# Fitting a helical minibinder to a loop-rich site on a nitrite reductase subunit

How do you hold on to a surface where oily side chains sit right beside charges? Covering the oily parts is favorable, but burying a charge or a backbone carbonyl costs energy unless something replaces the water around it. That is our problem on the small subunit of assimilatory nitrite reductase [NAD(P)H] from Paenibacillaceae, at a site made mostly of loops. Every structure and outcome here comes from computer prediction, and none from measurement.

Here is the target: MLHPVAEQLVCFYEIGNIDDFPKKVGRVVCVEETEVALFRLDDDQFYAVANRNPHPRGGTLVDGIVSDLFLYDPLYDWKISLVDGTVQAPDRGQVEVYPVVVEGKTVKLGLPACDNFLS

And here is our starting binder, 79 residues long: MSEEELREEFARVFEQFSDNYADFRAMLEDAGAENVSELIEVVDERGDEALYERFIRIKRLQTKYIHRLIRIADELAAQ

Backbone model:
């Protein structure tokens, strides 16, 4: 009997003010051991992906070029959807994406693990 | 920056971008590759990490110049 995979818990972390983020320029955000590349688009929408290039030779994604909801990785010309993290044909791969919420002017990043080492 | 200063800076950065792009094309020709995917295949097949380091240097500059050109173009559009 197959069961659906349970949804992962997401915790939101305040990462700054929307005015702190230049449009179309990636910013590295590190929370715990998770390094995220955050991108702000013209319409004040934010997208976040793991800052790990899915290409076999690795690298980061933060220096990539953003156009039309796609991230062009900084090295290998791979085209990656910012919406769902899929690498576009003819290449293949996947990057983890993270939800970003804007409340007023506060930007919050959702991560898949809510670990509290101190309470 | 004034519009004139922005256009002068754009031209200066575009020249740097163009010089670097010529280096990129020369690297592909030296390796017998038609594109980045083929170049990486050559690196992997030969274990040529010096070629890979040359590729990384060229691509880092390319991305840097593209970002700068985009930023200048956005400032000009706002004039």
């Amino acid at each position: 009997m197959l069961h659906p995979v349970a949804e992962q818990l997401v915790c939101f972390y305040e990462i700054g003010n929307i005015d702190d983020f230049p449009k179309k320029v990636g910013r590295v955000v590190c929370v715990e051991e998770t390094e995220v590349a955050l991108f702000r688009l013209d319409d004040d929408q934010f997208y976040a992906v793991a800052n790990r290039n899915p290409h076999p030779r690795g690298g980061t994604l933060v220096d990539g070029i953003v156009s039309d909801l796609f991230l062009y990785d900084p090295l290998y010309d791979w085209k990656i959807s910012l919406v769902d993290g899929t690498v576009q044909a003819p290449d293949r791969g996947q990057v983890e994406v993270y939800p970003v919420v804007v409340e007023g002017k506060t930007v919050k990043l959702g991560l898949p693990a809510c670990d509290n080492f101190l309470s | 920056m004034s519009e004139e200063e922005l256009r002068e800076e754009f031209a200066r950065v575009f020249e740097q971008f163009s010089d670097n792009y010529a280096d990129f094309r020369a690297m592909l020709e030296d390796a017998g590759a038609e594109n980045v995917s083929e170049l990486i295949e050559v690196v992997d097949e030969r274990g040529d990490e010096a070629l890979y380091e040359r590729f990384i240097r060229i691509k880092r500059l390319q991305t840097k110049y593209i970002h700068r050109l985009i930023r200048i173009a956005d400032e000009l559009a706002a004039q």

The binder presents its second and third helices. Its Val36, Ile40, Tyr52 and Phe55 gather around the target's Tyr76, while farther along helix 3, its Ile66 and His67 reach the target's Ile65. Each variant is made from, and compared with, the best design so far, which we call the parent.

## 1. Ile40→Leu and Tyr52→Lys

Versus the parent, this variant is probably a much weaker binder. It has no reliable placement on the target, so we can only ask what was given up. The binder's Ile40, on helix 2, rests against target Tyr76. Its Tyr52, on helix 3, hydrogen-bonds to that same tyrosine and lies against target Arg57. Lysine would replace a ring with a positive charge beside an arginine, a plausible liability, although the reshaping of position 40 may also matter.

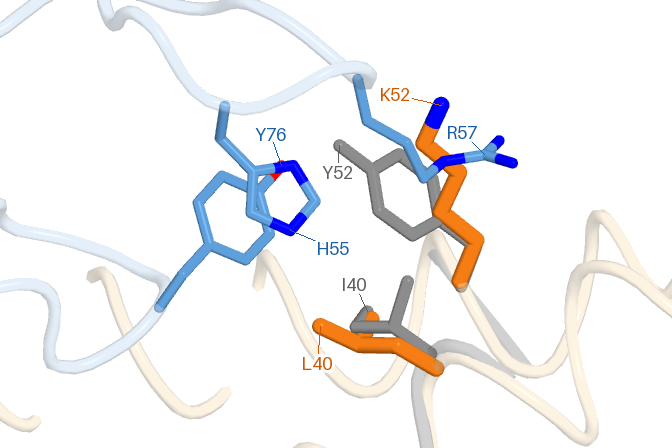
Ile40→Leu and Tyr52→Lys are overlaid on the parent's pose near target His55, Arg57 and Tyr76, with old side chains gray, new ones orange and target residues blue. These views use one predicted model apiece and draw its polar contacts as dashes; the text goes by what most predictions agree on, which may be fewer bonds.

## 2. Val36→Lys, Tyr52→Asp and Thr63→Lys

Once these substitutions are introduced, the predicted interaction weakens sharply, and no dependable pose emerges. In the parent, binder Val36 and Tyr52 both meet target Tyr76, while Thr63 touches target Asp63 and hydrogen-bonds to the backbone of Pro74. All become charged. You might expect aspartate to suit target Arg57, but any such attraction appears insufficient, and we cannot divide the blame.

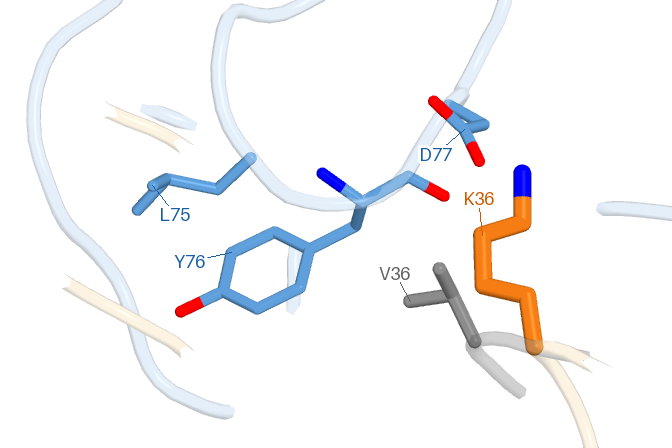
Val36→Lys is superimposed on the parent's pose beside target Leu75, Tyr76 and Asp77.

## 3. Phe55→Leu, Lys59→Trp and Arg71→Tyr

For this variant, the interface is predicted to bind far worse, and its geometry is uncertain. All these positions lie on helix 3. The parent's Phe55 covers target Leu75 and Tyr76, its Lys59 lies along Leu75 and forms a salt bridge with Asp77, and its Arg71 only grazes Val25. Shrinking the first and removing the charge of the second seem the likelier costs, though neither is tested alone.

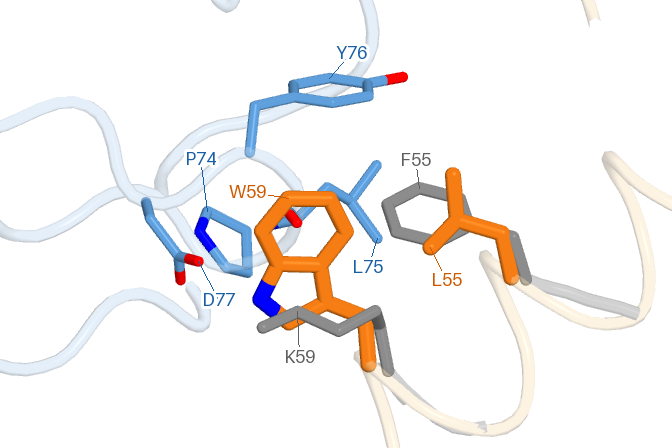
Phe55→Leu and Lys59→Trp are laid over the parent's pose, with target Pro74, Leu75, Tyr76 and Asp77.

## 4. Ser37→Arg

Against the parent, the Ser37→Arg variant is probably the stronger binder. Serine at this helix 2 position makes no lasting contact, whereas arginine reaches target Asp91 and forms a salt bridge. With only one substitution, we can credit it directly. The likely explanation is that a long, positive side chain collects a new partner without displacing the packing around target Tyr76. Arg37 is carried forward.

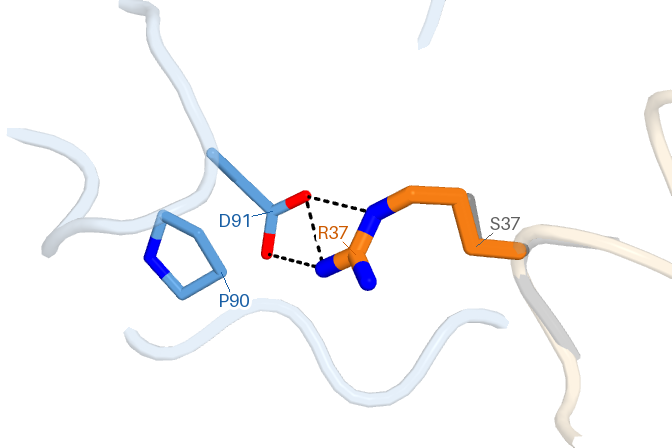
Ser37→Arg is shown beside target Pro90 and Asp91.

## 5. Arg37→Val, Val43→Glu and His67→Asn

With these substitutions, the modelled interaction weakens greatly, leaving no trustworthy pose. Valine cannot keep the bridge from binder position 37 to target Asp91. The binder's Val43 only brushes target Arg57, but its His67 sits against Ile65 and hydrogen-bonds to the backbone of Asp63 and Gly64. Losing the salt bridge probably contributes; the other effects cannot be separated from it.

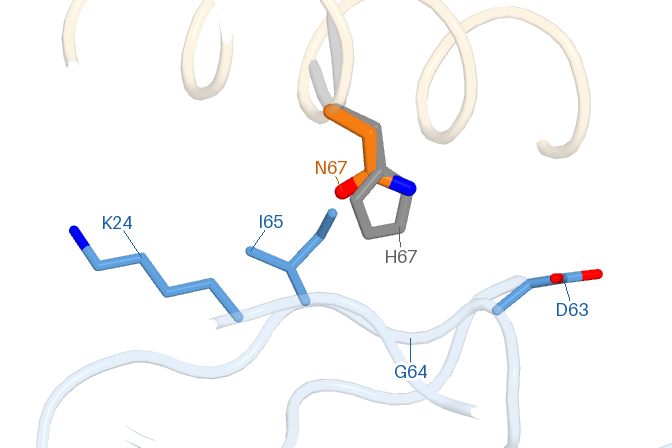
His67→Asn is overlaid on the parent's pose near target Lys24, Asp63, Gly64 and Ile65.

## 6. Arg37→Ser and Tyr52→Glu

This variant's interface is expected to bind far worse, and its placement is unresolved. Notice that restoring serine, which gives up the bridge to target Asp91, makes this simply our starting binder with Glu52. Since the start does settle on the target, suspicion falls on position 52. A carboxylate apparently cannot replace a ring that both supports target Arg57 and hydrogen-bonds to Tyr76.

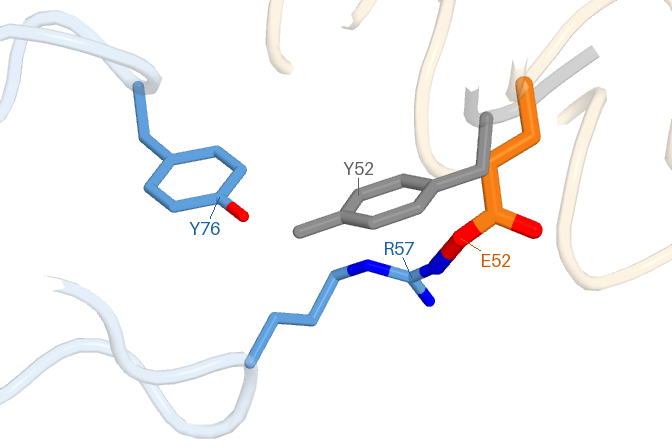
Tyr52→Glu is shown with target Arg57 and Tyr76.

## 7. Arg37→Phe and Ile66→Phe

Compared with the parent, this variant is probably much the weaker binder, with no convincing docked structure. Phenylalanine at binder position 37 offers no charge to target Asp91. At position 66, on helix 3, a broad ring replaces the isoleucine that nestles against target Ile65. Crowding there is possible, but we cannot distinguish it from the loss of the salt bridge.

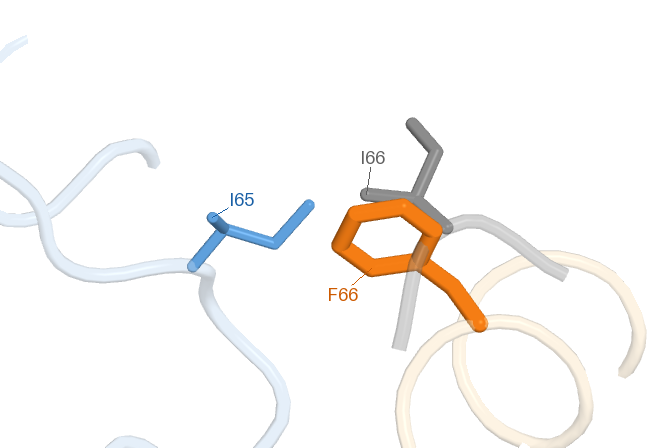
Ile66→Phe is shown next to target Ile65.

## 8. Ile56→Val, His67→Asn and Arg71→Leu

Once these substitutions are in, the predicted interaction strengthens. The binder's Leu71 packs against target Pro22 and Val25, where arginine had no steady hold. Asn67 keeps a hydrogen bond to the backbone of target Asp63 and touches Val25, giving up histidine's contacts with Gly64 and Ile65. The binder's unchanged Ile70 now meets Val25 too.

There are losses as well. Binder Val56 scarcely reaches target Leu75, which isoleucine packed against; binder Thr63 loses its hydrogen bond to Pro74; and binder Asp74 loses a salt bridge to Lys24. The new nonpolar cluster around target Val25 plausibly outweighs all that, but the credit belongs to the set. All three substitutions pass to the new parent.

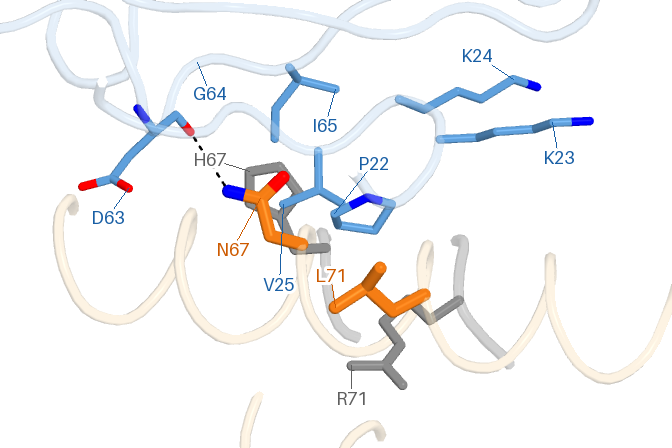
His67→Asn and Arg71→Leu are shown with target residues Pro22 to Val25 and Asp63 to Ile65.

## 9. Ile40→Trp and Thr63→Asn

For this variant, the computed interface binds far worse. At first glance that is surprising. The binder's Trp40 keeps isoleucine's contact with target Tyr76, adds Arg57 and hydrogen-bonds to the backbone of Leu75. Asn63 retains the packing on target Pro74 and bonds to its backbone, and binder Val36 picks up Asp77.

But look at the neighbors: binder Tyr52 loses its hydrogen bond to target Tyr76, and Phe55 loses its packing there. The bulky indole may be disturbing a well-fitted cluster, though Asn63 could share responsibility.

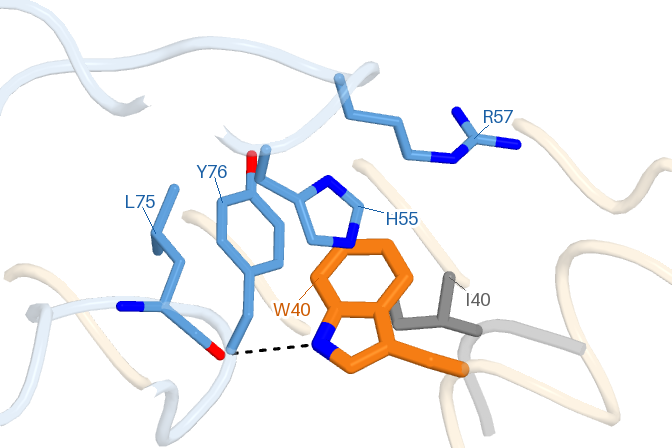
Ile40→Trp is shown among target His55, Arg57, Leu75 and Tyr76.

## 10. Arg37→Gly and Val56→Met

Relative to the parent, this variant is probably far weaker at binding, and no clear pose is found. Glycine removes the binder's bridge to target Asp91 and also tends to destabilize helices. Methionine lengthens a binder side chain that hardly touches target Leu75, but without a pose we cannot tell whether it fills space or intrudes.

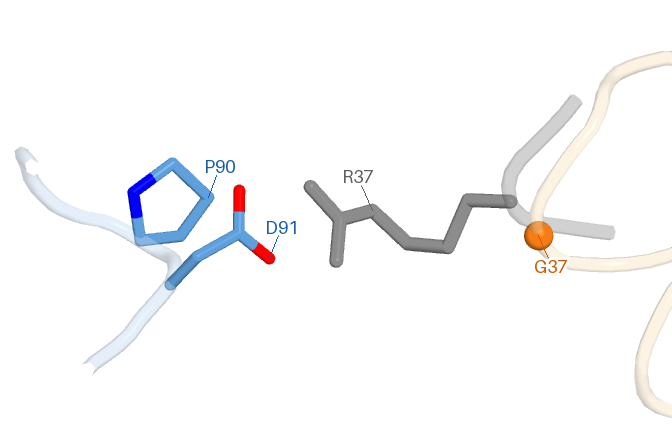
Arg37→Gly is superimposed on the parent's pose near target Pro90 and Asp91.

## 11. Thr63→Ala and Asp74→Asn

After these substitutions, the modelled interaction strengthens. The parent's Asp74, late in helix 3, sits close to the like charge of target Asp42. Asparagine is about the same size but neutral, and it hydrogen-bonds to the backbone of target Lys23. Meanwhile, binder Ala63 only skims target Asp63 and Pro74, where threonine packed against the proline.

Trading a repulsion for a hydrogen bond is an attractive explanation, but alanine also favors a helix, and the pair arrives together. Both are kept.

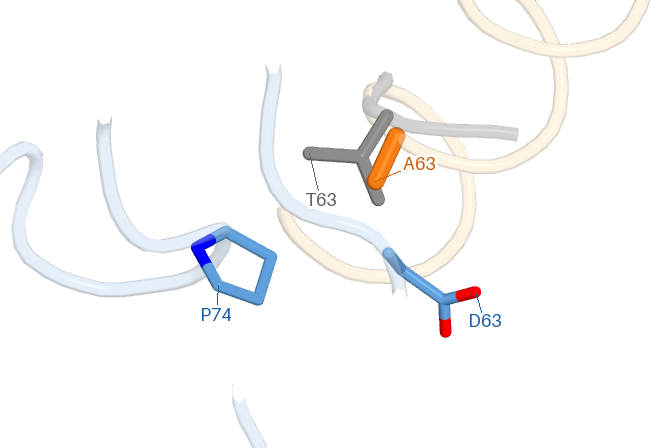
Thr63→Ala is shown beside target Asp63 and Pro74.

## 12. Val36→Trp and Phe55→Val

Here the interface is predicted to bind far worse. The binder's Trp36 gives up valine's packing on target Tyr76 and merely grazes Asp77. Val55 makes no lasting contact where phenylalanine covered target Leu75 and Tyr76. One side chain grows, the other shrinks, and both let go of the tyrosine, suggesting that nonpolar bulk helps only when it is in the right place.

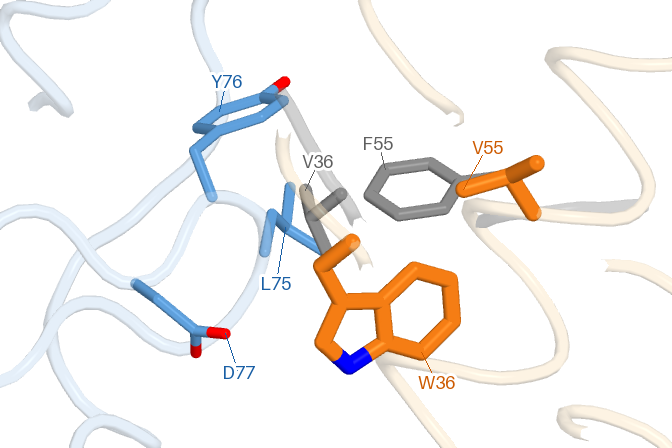
Val36→Trp and Phe55→Val are shown with target Leu75, Tyr76 and Asp77.

## 13. Ile40→Arg

Versus the parent, the Ile40→Arg variant is probably a far weaker binder. Isoleucine packs against target Tyr76, whereas arginine makes only glancing contact with His55, Tyr76 and Trp78. Arginine helps at nearby binder position 37, where it finds an acidic partner. Here it forms no salt bridge, and we seem to be exchanging snug packing for an unpaired charge.

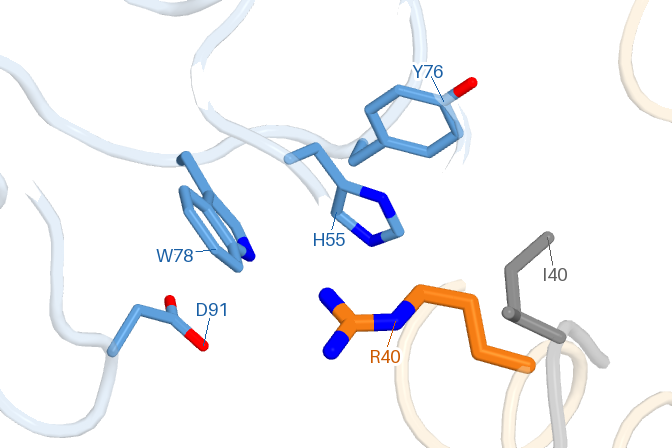
Ile40→Arg is shown near target His55, Tyr76, Trp78 and Asp91.

## 14. Asn74→Gln

Once Asn74→Gln is introduced, the predicted interaction persists essentially unaltered. Glutamine keeps the hydrogen bond to the backbone of target Lys23 and adds some packing against that residue, to no evident benefit. This binder position appears to accept either length of neutral amide. The parent keeps Asn74.

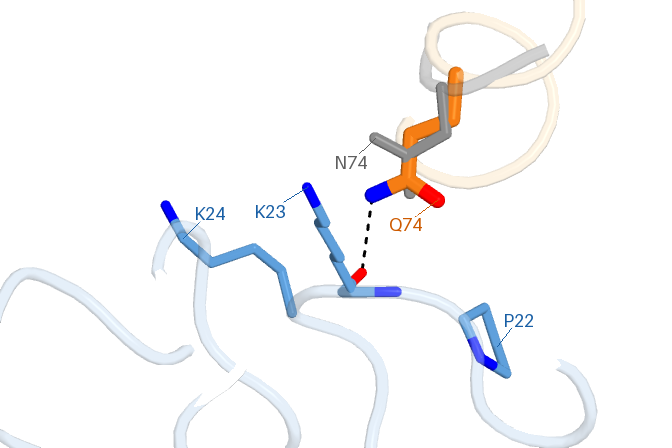
Asn74→Gln is shown alongside target Pro22, Lys23 and Lys24.

## 15. Ile40→Trp

For the Ile40→Trp variant, the interface is expected to bind worse. Tryptophan preserves the contact with target Tyr76 and adds packing on Arg57, so the contacts alone do not explain the decline. It is milder than in variant 9, but that had both Asn63 and a different parent. Taken together, the results suggest that binder position 40 suits a compact side chain better than a large ring.

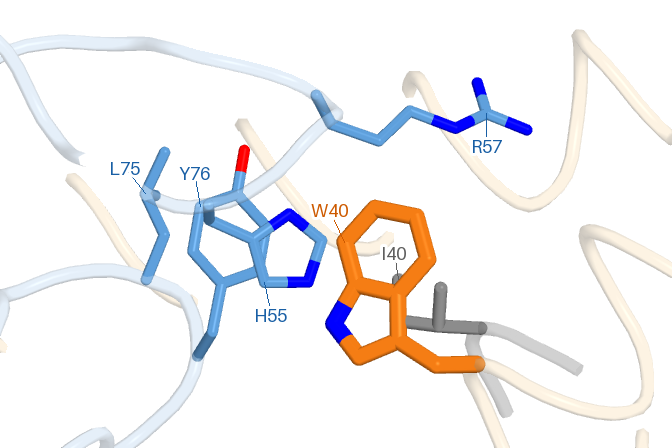
Ile40→Trp is shown with target His55, Arg57, Leu75 and Tyr76.

## 16. Tyr52→Arg, Lys59→Asn and Asn74→Gln

Set against the parent, this variant is probably a much weaker binder, and it has no credible pose. We know that Gln74 by itself changes little, so attention turns to the others. Binder Arg52 would put a positive charge where tyrosine meets target Arg57 and Tyr76. Asn59 lacks both the charge that pairs with target Asp77 and the long stem that lies along Leu75. Either could be costly.

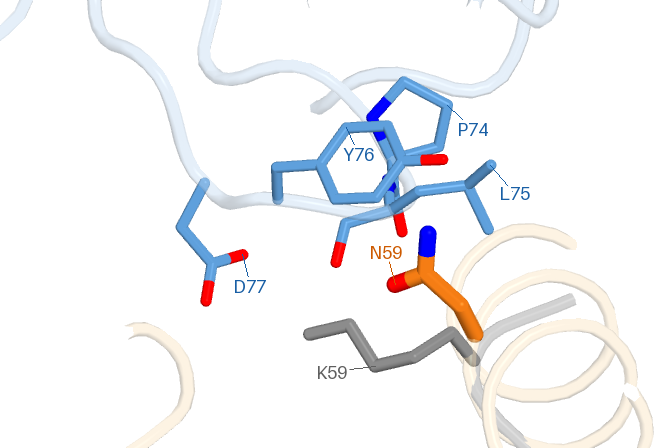
Lys59→Asn is laid over the parent's pose beside target Pro74, Leu75, Tyr76 and Asp77.

## 17. Arg37→Gly, Glu49→Trp and Phe55→Tyr

With these substitutions, the computed interaction weakens drastically, and the binder's position is unresolved. Glycine again removes the bridge to target Asp91. The binder's Glu49, which paired with target Arg57 at the start, has no steady contact in this parent. Tyr55 would add a hydroxyl to the ring covering target Leu75 and Tyr76, possibly with no partner for it. We cannot assign the loss to any one of them.

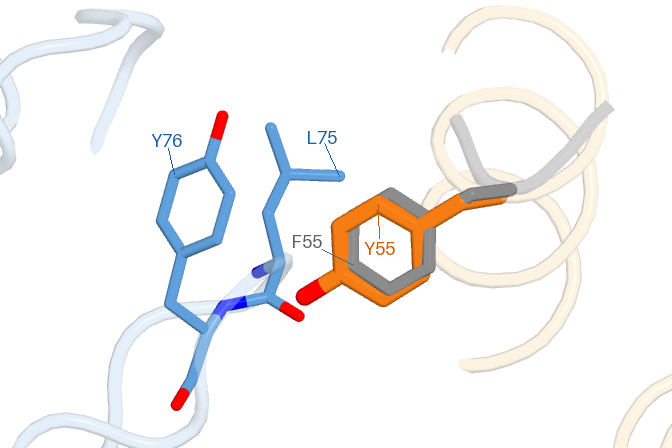
Phe55→Tyr is overlaid on the parent's pose next to target Leu75 and Tyr76.

## What this target wants

The best design is variant 11, which carries Ser37→Arg, Ile56→Val, Thr63→Ala, His67→Asn, Arg71→Leu and Asp74→Asn. Its interface is confidently modelled, and it is predicted to bind far better than the start.

Here is its sequence: MSEEELREEFARVFEQFSDNYADFRAMLEDAGAENVRELIEVVDERGDEALYERFVRIKRLQAKYINRLILIANELAAQ

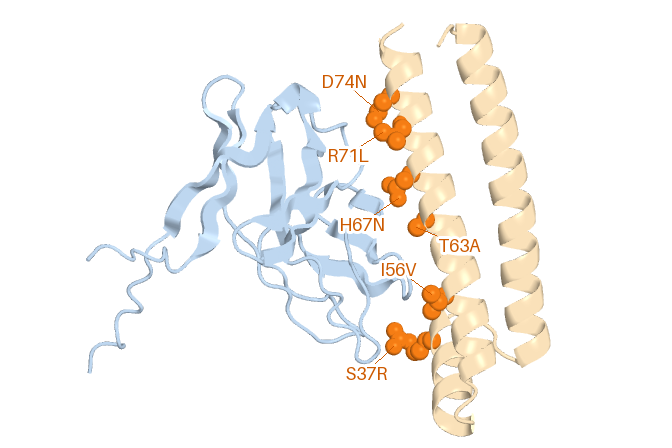
The final complex is shown with the target pale blue, the binder pale orange and the side chains that differ from the start as orange spheres.

The predictions favor a closely fitted cluster around target Leu75 and Tyr76: compact, nonpolar Val36 and Ile40 from the binder's helix 2, with aromatic Tyr52 and Phe55 from helix 3. Around it they favor matched charges, with binder Arg37 meeting target Asp91, Lys59 meeting Asp77, and Asp44 meeting Arg57. Of those pairs, only the first is tested by a lone substitution.

Farther along helix 3, they favor aliphatic side chains, with binder Ile66 on target Ile65, and Ile70 and Leu71 around Val25. Neutral amides suit the exposed loop backbone: binder Asn67 at target Asp63, and Asn74 or Gln74 at Lys23. Small residues are tolerated at binder positions 56 and 63.

The predictions argue most directly against arginine or tryptophan at binder position 40. With less certainty, because other substitutions came along, they also discourage a charge at 52, replacing Phe55, giving up the positive charges at 37 and 59, and leaving an acid at 74 near target Asp42.